# Swapping side chains on a minibinder for ATP synthase subunit delta

The binder covers a helical surface of bacterial ATP synthase subunit delta, where alanines, leucines and aromatic rings form a nonpolar patch bordered by arginines, lysines and glutamates. The starting design, a 71-residue minibinder, meets this surface with helices 1 and 3.

Target sequence: MRAQEGTARRYAKALHSAAVEAGIGEAAGRELEALGQLLEANSEARAVLERPWIKPLERRAVAEDLAGRAGAGPLVRKFAGLLAERRRIDHLPAMVTAYRDLVDAELGRVRAQVRTSISLTDGEKSQLANRLQAAVGKQVILEETTDPHLLGGFVAQVGSLILDGSLDGQLARLRERLVRG

Starting binder: EESLEEALRILIDFFEENDDDDEAIFKAALEKYKNDPRFLRVTYIFFMMGGDDPEEAERAREEFRRALENL

The predicted pose of the binder on its target:
Amino acid sequence: MRAQEGTARRYAKALHSAAVEAGIGEAAGRELEALGQLLEANSEARAVLERPWIKPLERRAVAEDLAGRAGAGPLVRKFAGLLAERRRIDHLPAMVTAYRDLVDAELGRVRAQVRTSISLTDGEKSQLANRLQAAVGKQVILEETTDPHLLGGFVAQVGSLILDGSLDGQLARLRERLVRG
Amino acid sequence: EESLEEALRILIDFFEENDDDDEAIFKAALEKYKNDPRFLRVTYIFFMMGGDDPEEAERAREEFRRALENL
């Protein structure tokens, strides 16, 4: 609660405002994500940025170099340096998520959580995304997870909207009709 | 350009918990870049998008408008 959940969003908002003006809104998001992945995979580099005796300008220089190694351009490299200088590198995963949400909102996109019994084919994913898009009026990106407790089919959720194409749902609807009788 | 990177720096400095010095630096930047539409657009977009609290967002937008009027 006191972690200042808004801090990560405000940093992401600042980067997004500048990146959109530069015409690199989506690209900056991929660059920021790549930096996050590099730091996650390299605990020694992350530890250097978090050591209390490393001076602010030294932290900044290290972070800018790491962002460059991750393939980031000048804007994202500057952002990384500012994060390190202000000891905000530990918030980077939350910033990546917040930035993605800003890009999605700008592009009229929403993410749908899809639980399946078996991984969907690319064709099945396209059909599901199309049906969800028709229902919500926005472009839909599927985030699929496998749920071994499903008898078959899928359950998709976008916010409060649930589309239940599972065998569990079909059996429940059949049972309901039998009770009514 | 460098003006977009400077806008990023200044916006981050502005919303951190520093006092009048950060606001004065932001106002000076607005005056320096008042003829740079990219800088003005970035700062406008940032401040005019709402925050978590609608009343805080409206106060921030009013503060931004006053800063622009003093240019």

All structures and outcomes here are computed, and none is confirmed by experiment. Each variant is built on the best design so far, called the incumbent, and compared with it. Swaps always refer to binder residues.

## F15E/R41N/V42N

Q: F15 in helix 1 rests on target R10 and Y11. In helix 3, R41 pairs with target E21, and V42 touches target S17, A18 and E21. Is the F15E/R41N/V42N variant predicted to bind more strongly than the starting design?

A: No, weaker. The variant has no reliable placement on the target. Losing two nonpolar side chains and a salt bridge could each contribute.

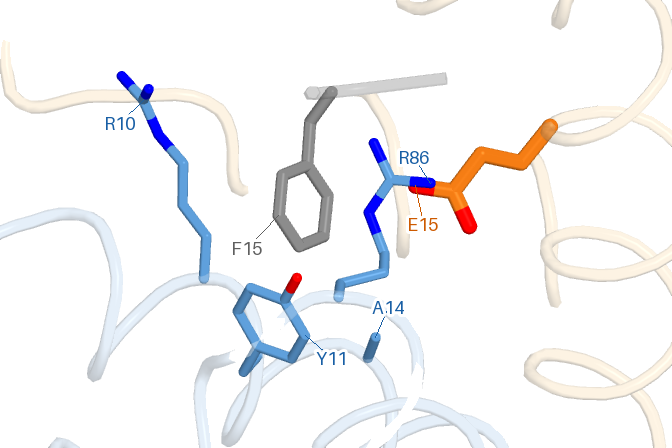
F15E overlaid on the earlier pose near target R10 and Y11, with the old side chain gray, the new one orange and target residues blue. In every panel, a dashed line is a polar contact in that particular model; the text goes by what most predictions agree on, which may be fewer bonds.

## I12L/F46Y/E56I

Q: I12 in helix 1 sits against target Y11, F79 and L82. F46 in helix 3 covers target K13 and A14, with a backbone hydrogen bond to K13. E56 in helix 4 has no lasting contact. Briefly: I12L/F46Y/E56I and predicted binding?

A: Improves it greatly, and this becomes the incumbent. L12 keeps the same partners, Y46 adds a backbone hydrogen bond with target S17, and I56 stays off the interface. Tyrosine's hydroxyl or leucine's shape may improve the fit, but no swap can be credited alone.

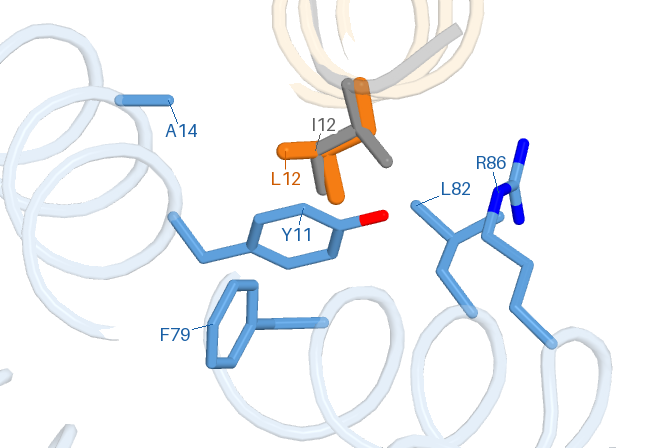
I12L among target Y11, F79 and L82.

## E5L/L8I/I45P

Q: In helix 1, E5 lies along target P74, L75 and K78, and L8 meets target A14, L15 and F79. I45 in helix 3 touches target S17, V20 and E21. Could E5L/L8I/I45P cost the binder some of its grip?

A: Yes, the predicted grip loosens sharply, leaving no trustworthy pose. Proline lacks the backbone hydrogen a helix needs and may disrupt helix 3, though the other swaps could also hurt.

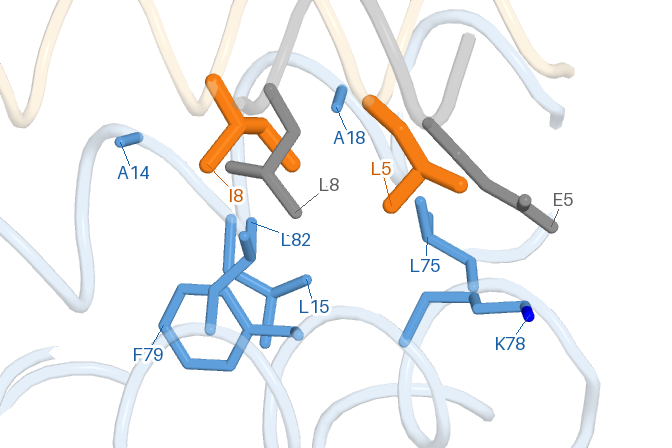
L8I and E5L near target A14, L15, L75, K78 and F79.

## L11Q/V42P

Q: L11 in helix 1 touches target A14, while V42 sits on target S17, A18 and E21. Is the L11Q/V42P variant a stronger predicted binder than the incumbent?

A: No, far weaker, and its placement is uncertain. Glutamine puts a polar group at a nonpolar contact, and proline may distort helix 3.

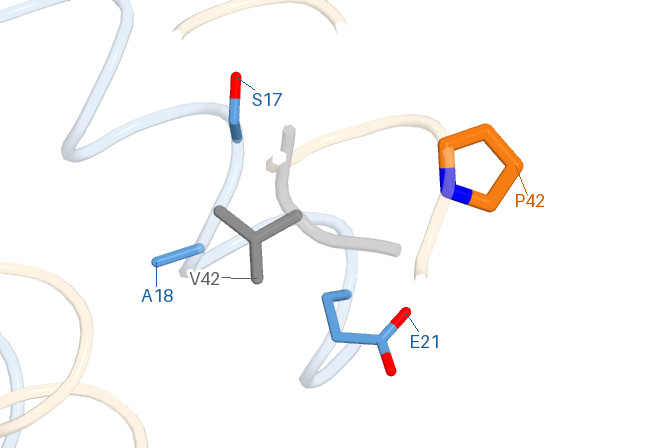
V42P overlaid on the earlier pose beside target S17, A18 and E21.

## L12R/F15L/E16V

Q: L12 nestles against target Y11, F79 and L82, and F15 against target R10, Y11 and A14. E16, also in helix 1, hydrogen-bonds to target Y11, leans on R86 and pairs with R88. Briefly: L12R/F15L/E16V and predicted binding?

A: Impairs it severely, and no convincing complex emerges. Likely causes include putting a charge into the nonpolar patch and removing the acid that serves target Y11 and R88.

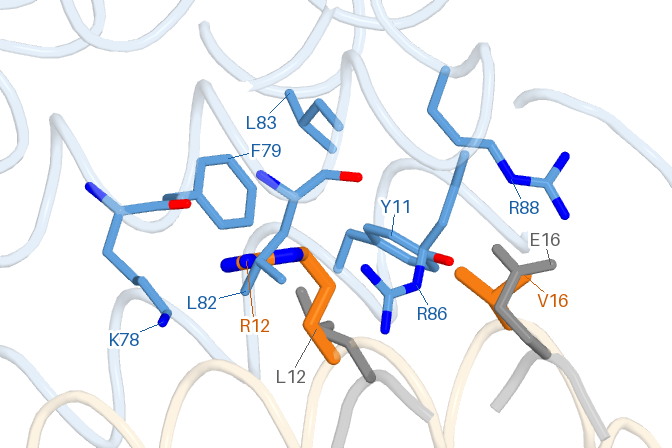
L12R and E16V overlaid on the earlier pose near target Y11, F79, L82 and R88.

## Y46I

Q: Y46 covers target K13 and A14 and makes backbone hydrogen bonds with target K13 and S17. Could Y46I cost the binder some grip?

A: Yes, the modelled grip loosens greatly. This swap alone leaves the pose in doubt. Nonpolar character seems insufficient here, probably because branched isoleucine cannot match the ring's reach and flat face.

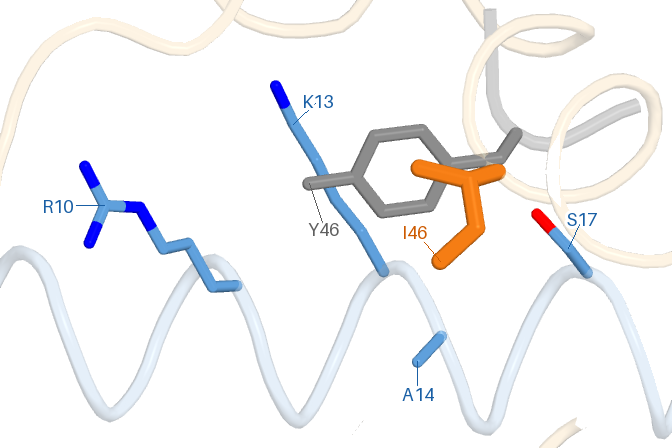
Y46I beside target K13, A14 and S17.

## D19G/R38T

Q: Loop residue D19 forms a salt bridge with target R10, as R38 in helix 3 does with target E21. Is the D19G/R38T variant predicted to bind more strongly than the incumbent?

A: Yes, stronger, and both swaps carry forward. G19 makes a backbone hydrogen bond with target R10, T38 has no regular partner, and binder M49 reaches target E106. Glycine may let the loop settle more comfortably, although its effect cannot be separated from R38T.

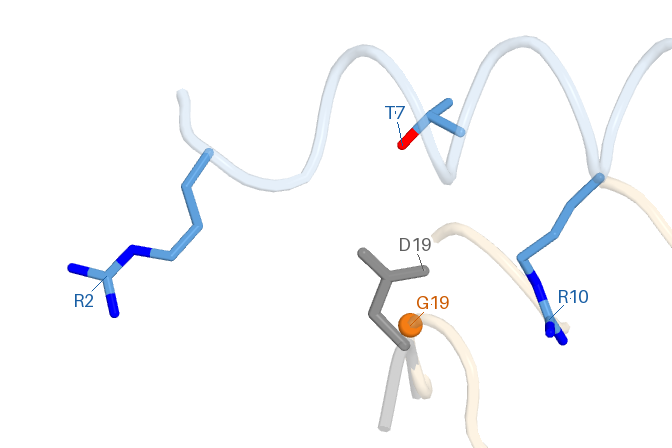
D19G near target R2, T7 and R10.

## Y46E

Q: Y46 still lies over target K13 and A14, with backbone hydrogen bonds to K13 and S17. Briefly: Y46E and predicted binding?

A: Impairs it heavily, with no dependable pose. Glutamate could in principle attract target K13, but charge apparently cannot replace the ring's packing.

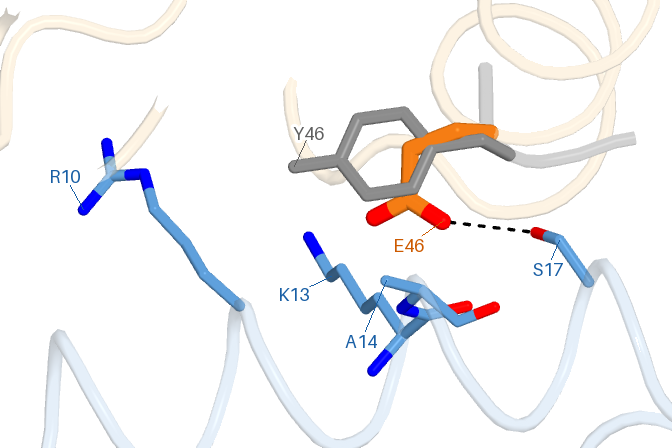
Y46E beside target R10, K13, A14 and S17.

## D22I

Q: D22 in helix 2 forms a salt bridge with target R10. Could D22I cost the binder some of its hold?

A: No, the predicted hold tightens, making this the incumbent. I22 only grazes target R10. Binder F15, M49 and D52 also lose contacts with target A14, E106 and R9, respectively, so the contacts do not explain the gain.

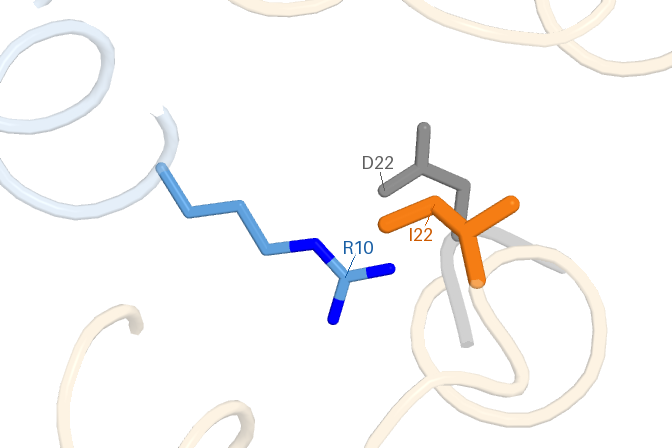
D22I next to target R10.

## E16D/M49L/G50E

Q: E16 engages target Y11, R86 and R88. M49 in helix 3 touches target H16 and L102, and loop residue G50 has a backbone hydrogen bond with target K13. Is the E16D/M49L/G50E variant a stronger predicted binder?

A: No, about equivalent, so the incumbent stays. D16 bonds to target Y11 and pairs with both arginines, L49 meets target K13 and H16, and E50 keeps the backbone bond. The shorter acid seems able to do the same job.

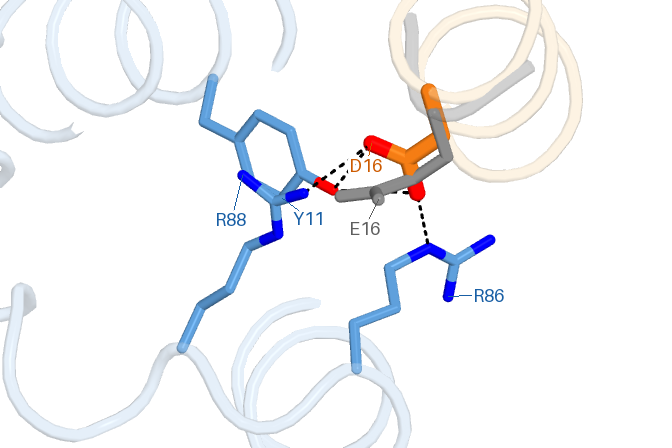
E16D facing target Y11, R86 and R88.

## I45R/Y46T/M49L

Q: Along helix 3, I45 contacts target S17, V20 and E21; Y46 contacts target K13, A14 and S17; and M49 contacts target H16 and L102. Briefly: I45R/Y46T/M49L and predicted binding?

A: Impairs it greatly. R45 pairs with target E21, and T46 hydrogen-bonds to target S17 but leaves A14. L49 disengages, and binder G19 loses its bond to target R10. Given the single swaps at position 46, the missing ring is the leading suspect.

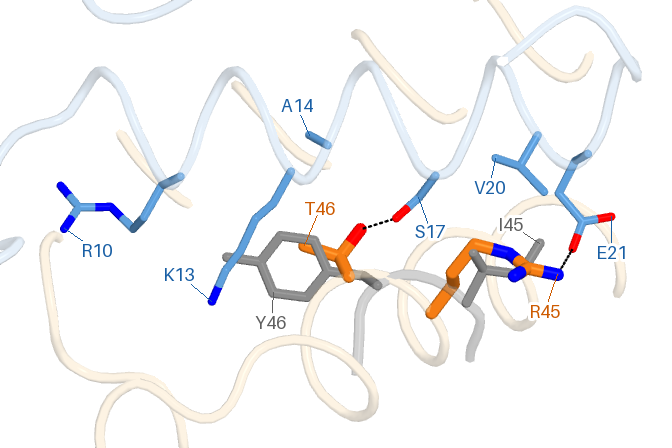
Y46T and I45R along target K13, A14, S17, V20 and E21.

## I25M/I45R

Q: I25 in helix 2 just brushes target R10, and I45 rests on target S17, V20 and E21. Could I25M/I45R cost the binder some grip?

A: No, the predicted grip stays much as before, and the incumbent remains. M25 makes no consistent contact, while R45 gains a salt bridge with target E21. Backbone bonds lost between G19 and target R10, and between Y46 and target K13, may offset that gain.

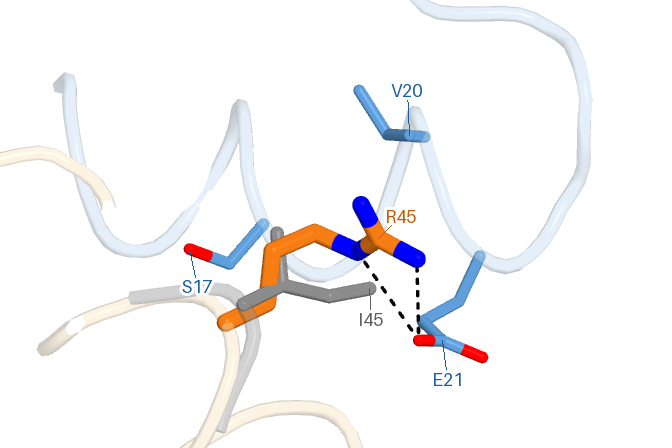
I45R beside target S17, V20 and E21.

## D20E/I22G/I45R

Q: Loop residue D20 holds target R10 through a salt bridge and a backbone hydrogen bond. I22 skims that arginine, and I45 touches target S17, V20 and E21. Is the D20E/I22G/I45R variant predicted to bind more strongly?

A: No, weaker. E20 only brushes target A3, G6 and R10, G22 loses touch, and R45 again pairs with target E21. Since the preceding variant tolerates I45R, the lost loop bonds or a helix-loosening glycine seem likelier causes.

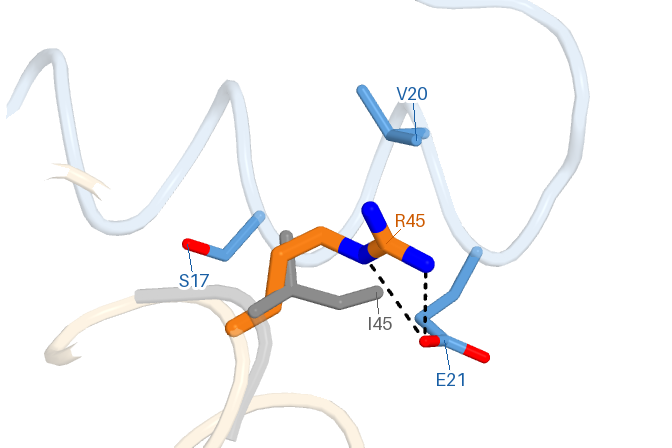
I45R with target S17, V20 and E21.

## E16R/I45Y/G51D

Q: E16 meets target Y11, R86 and R88, I45 lies on target S17, V20 and E21, and loop residue G51 grazes target K13. Briefly: E16R/I45Y/G51D and predicted binding?

A: Impairs it badly, and the binder finds no clear position. R16 would plausibly repel the two target arginines, though the larger side chains at 45 and 51 may contribute.

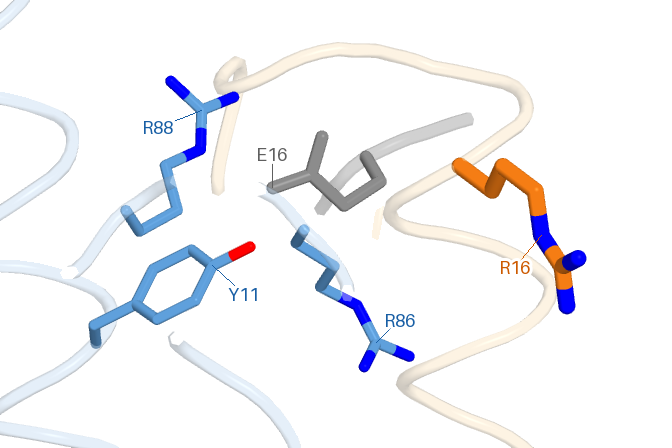
E16R overlaid on the earlier pose near target Y11, R86 and R88.

## I45R/M49L/G50E

Q: I45 touches target S17, V20 and E21, M49 touches target H16 and L102, and G50 has its backbone bond with target K13. Could I45R/M49L/G50E loosen the binder's grip?

A: No, the computed grip is about unchanged, and the incumbent stands. R45 pairs with target E21, L49 adds target K13, and E50 adds a backbone bond with target R9. Losses may balance these gains: V42 leaves target E21, and Y46 drops its bond to target K13.

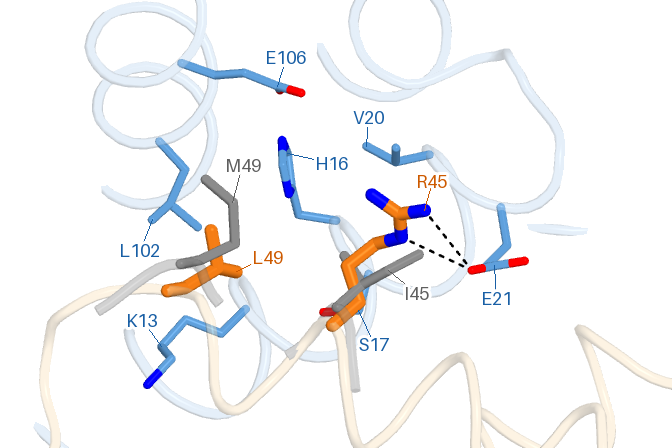
I45R and M49L near target K13, H16, E21 and L102.

## L4F/F15M

Q: Near opposite ends of helix 1, L4 sits on target E21 and A22, and F15 on target R10. Is the L4F/F15M variant a stronger predicted binder?

A: No, far weaker. The binder shifts, and neither new side chain keeps a stable contact. G19 loses its bond to target R10, and R41 its salt bridge with target E21. Phenylalanine may be too bulky at position 4, but F15M could share the blame.

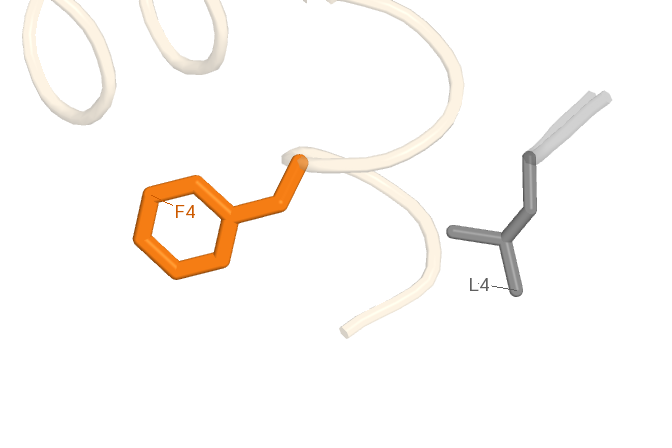
L4F with the old binder overlaid on the new pose and no target residue close enough to draw.

## L4P/E16D/M49L

Q: L4 contacts target E21 and A22; E16 contacts target Y11, R86 and R88; and M49 contacts target H16 and L102. Briefly: L4P/E16D/M49L and predicted binding?

A: No appreciable effect, so the swaps are not kept. P4 fits against target A18 and A22, D16 retains all three partners, and L49 meets target K13 and H16. Binder E6 gains a salt bridge with target K78. Proline is probably tolerated because a helix's first turn does not need its missing backbone hydrogen.

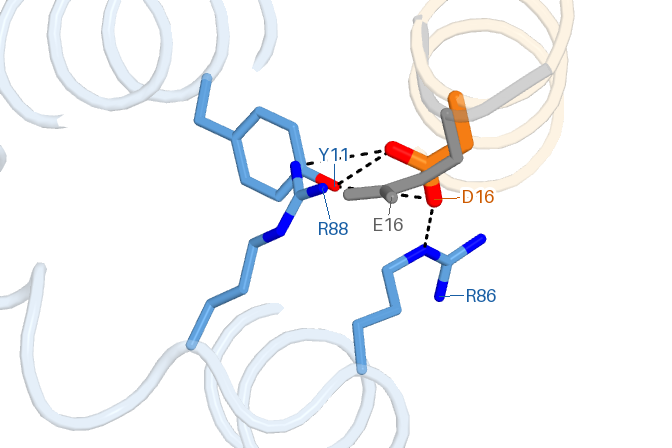
E16D beside target Y11, R86 and R88.

## F15I/E16D/G50E

Q: F15 leans on target R10, E16 engages target Y11, R86 and R88, and G50 bonds to target K13. Could F15I/E16D/G50E cost the binder some grip?

A: No, the expected grip stays roughly level, and the incumbent is retained. I15 touches target R10 and Y11, while D16 and E50 keep their partners. Target R10 loses its bond with binder G19 but gains bonds with binder Y46 and D52. In this setting, position 15 appears not to need a ring.

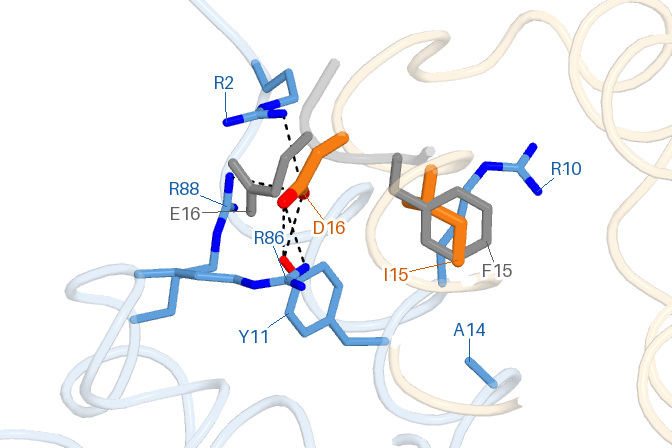
E16D and F15I near target R10, Y11, R86 and R88.

## The best design: I12L/D19G/D22I/R38T/F46Y/E56I

Final binder, predicted to bind far better than the start: EESLEEALRILLDFFEENGDDIEAIFKAALEKYKNDPTFLRVTYIYFMMGGDDPEIAERAREEFRRALENL

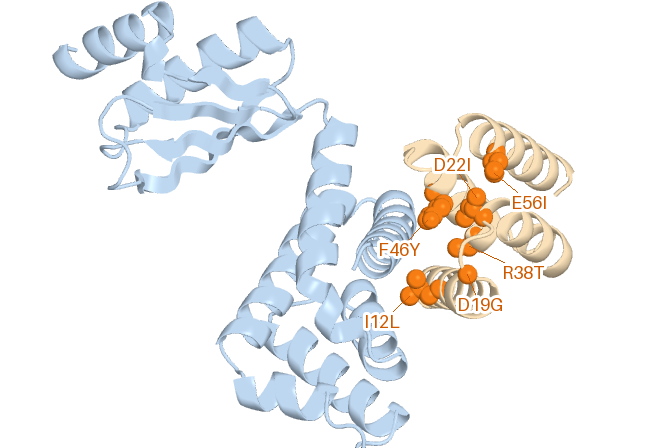
The final complex, with the target pale blue, the binder pale orange and side chains that differ from the start as orange spheres.

## What this target wants from a binder

The predictions favor a nonpolar face on helix 1, with L8, L11 and L12 covering target Y11, A14, L15, F79 and L82. Acids line its edge: D13 pairs with target R86, and either glutamate or aspartate at 16 serves target Y11 and R88.

On helix 3, the clearest preference is an aromatic ring at 46, over target K13 and A14. The best design has tyrosine there, and isoleucine or glutamate alone sharply weakens predicted binding. Nearby, V42 and I45 supply nonpolar packing, and R41 pairs with target E21. Around target R10, the favored binder combines G19 and D20 with isoleucine rather than aspartate at 22.

Evidence from combined swaps, which is less certain, argues against proline within helix 3, positive charge at 12 or 16, and a bulky ring at 4. Salt bridges alone are a poor guide: some are shed as predicted binding improves, and no variant that adds one at 45 beats the incumbent.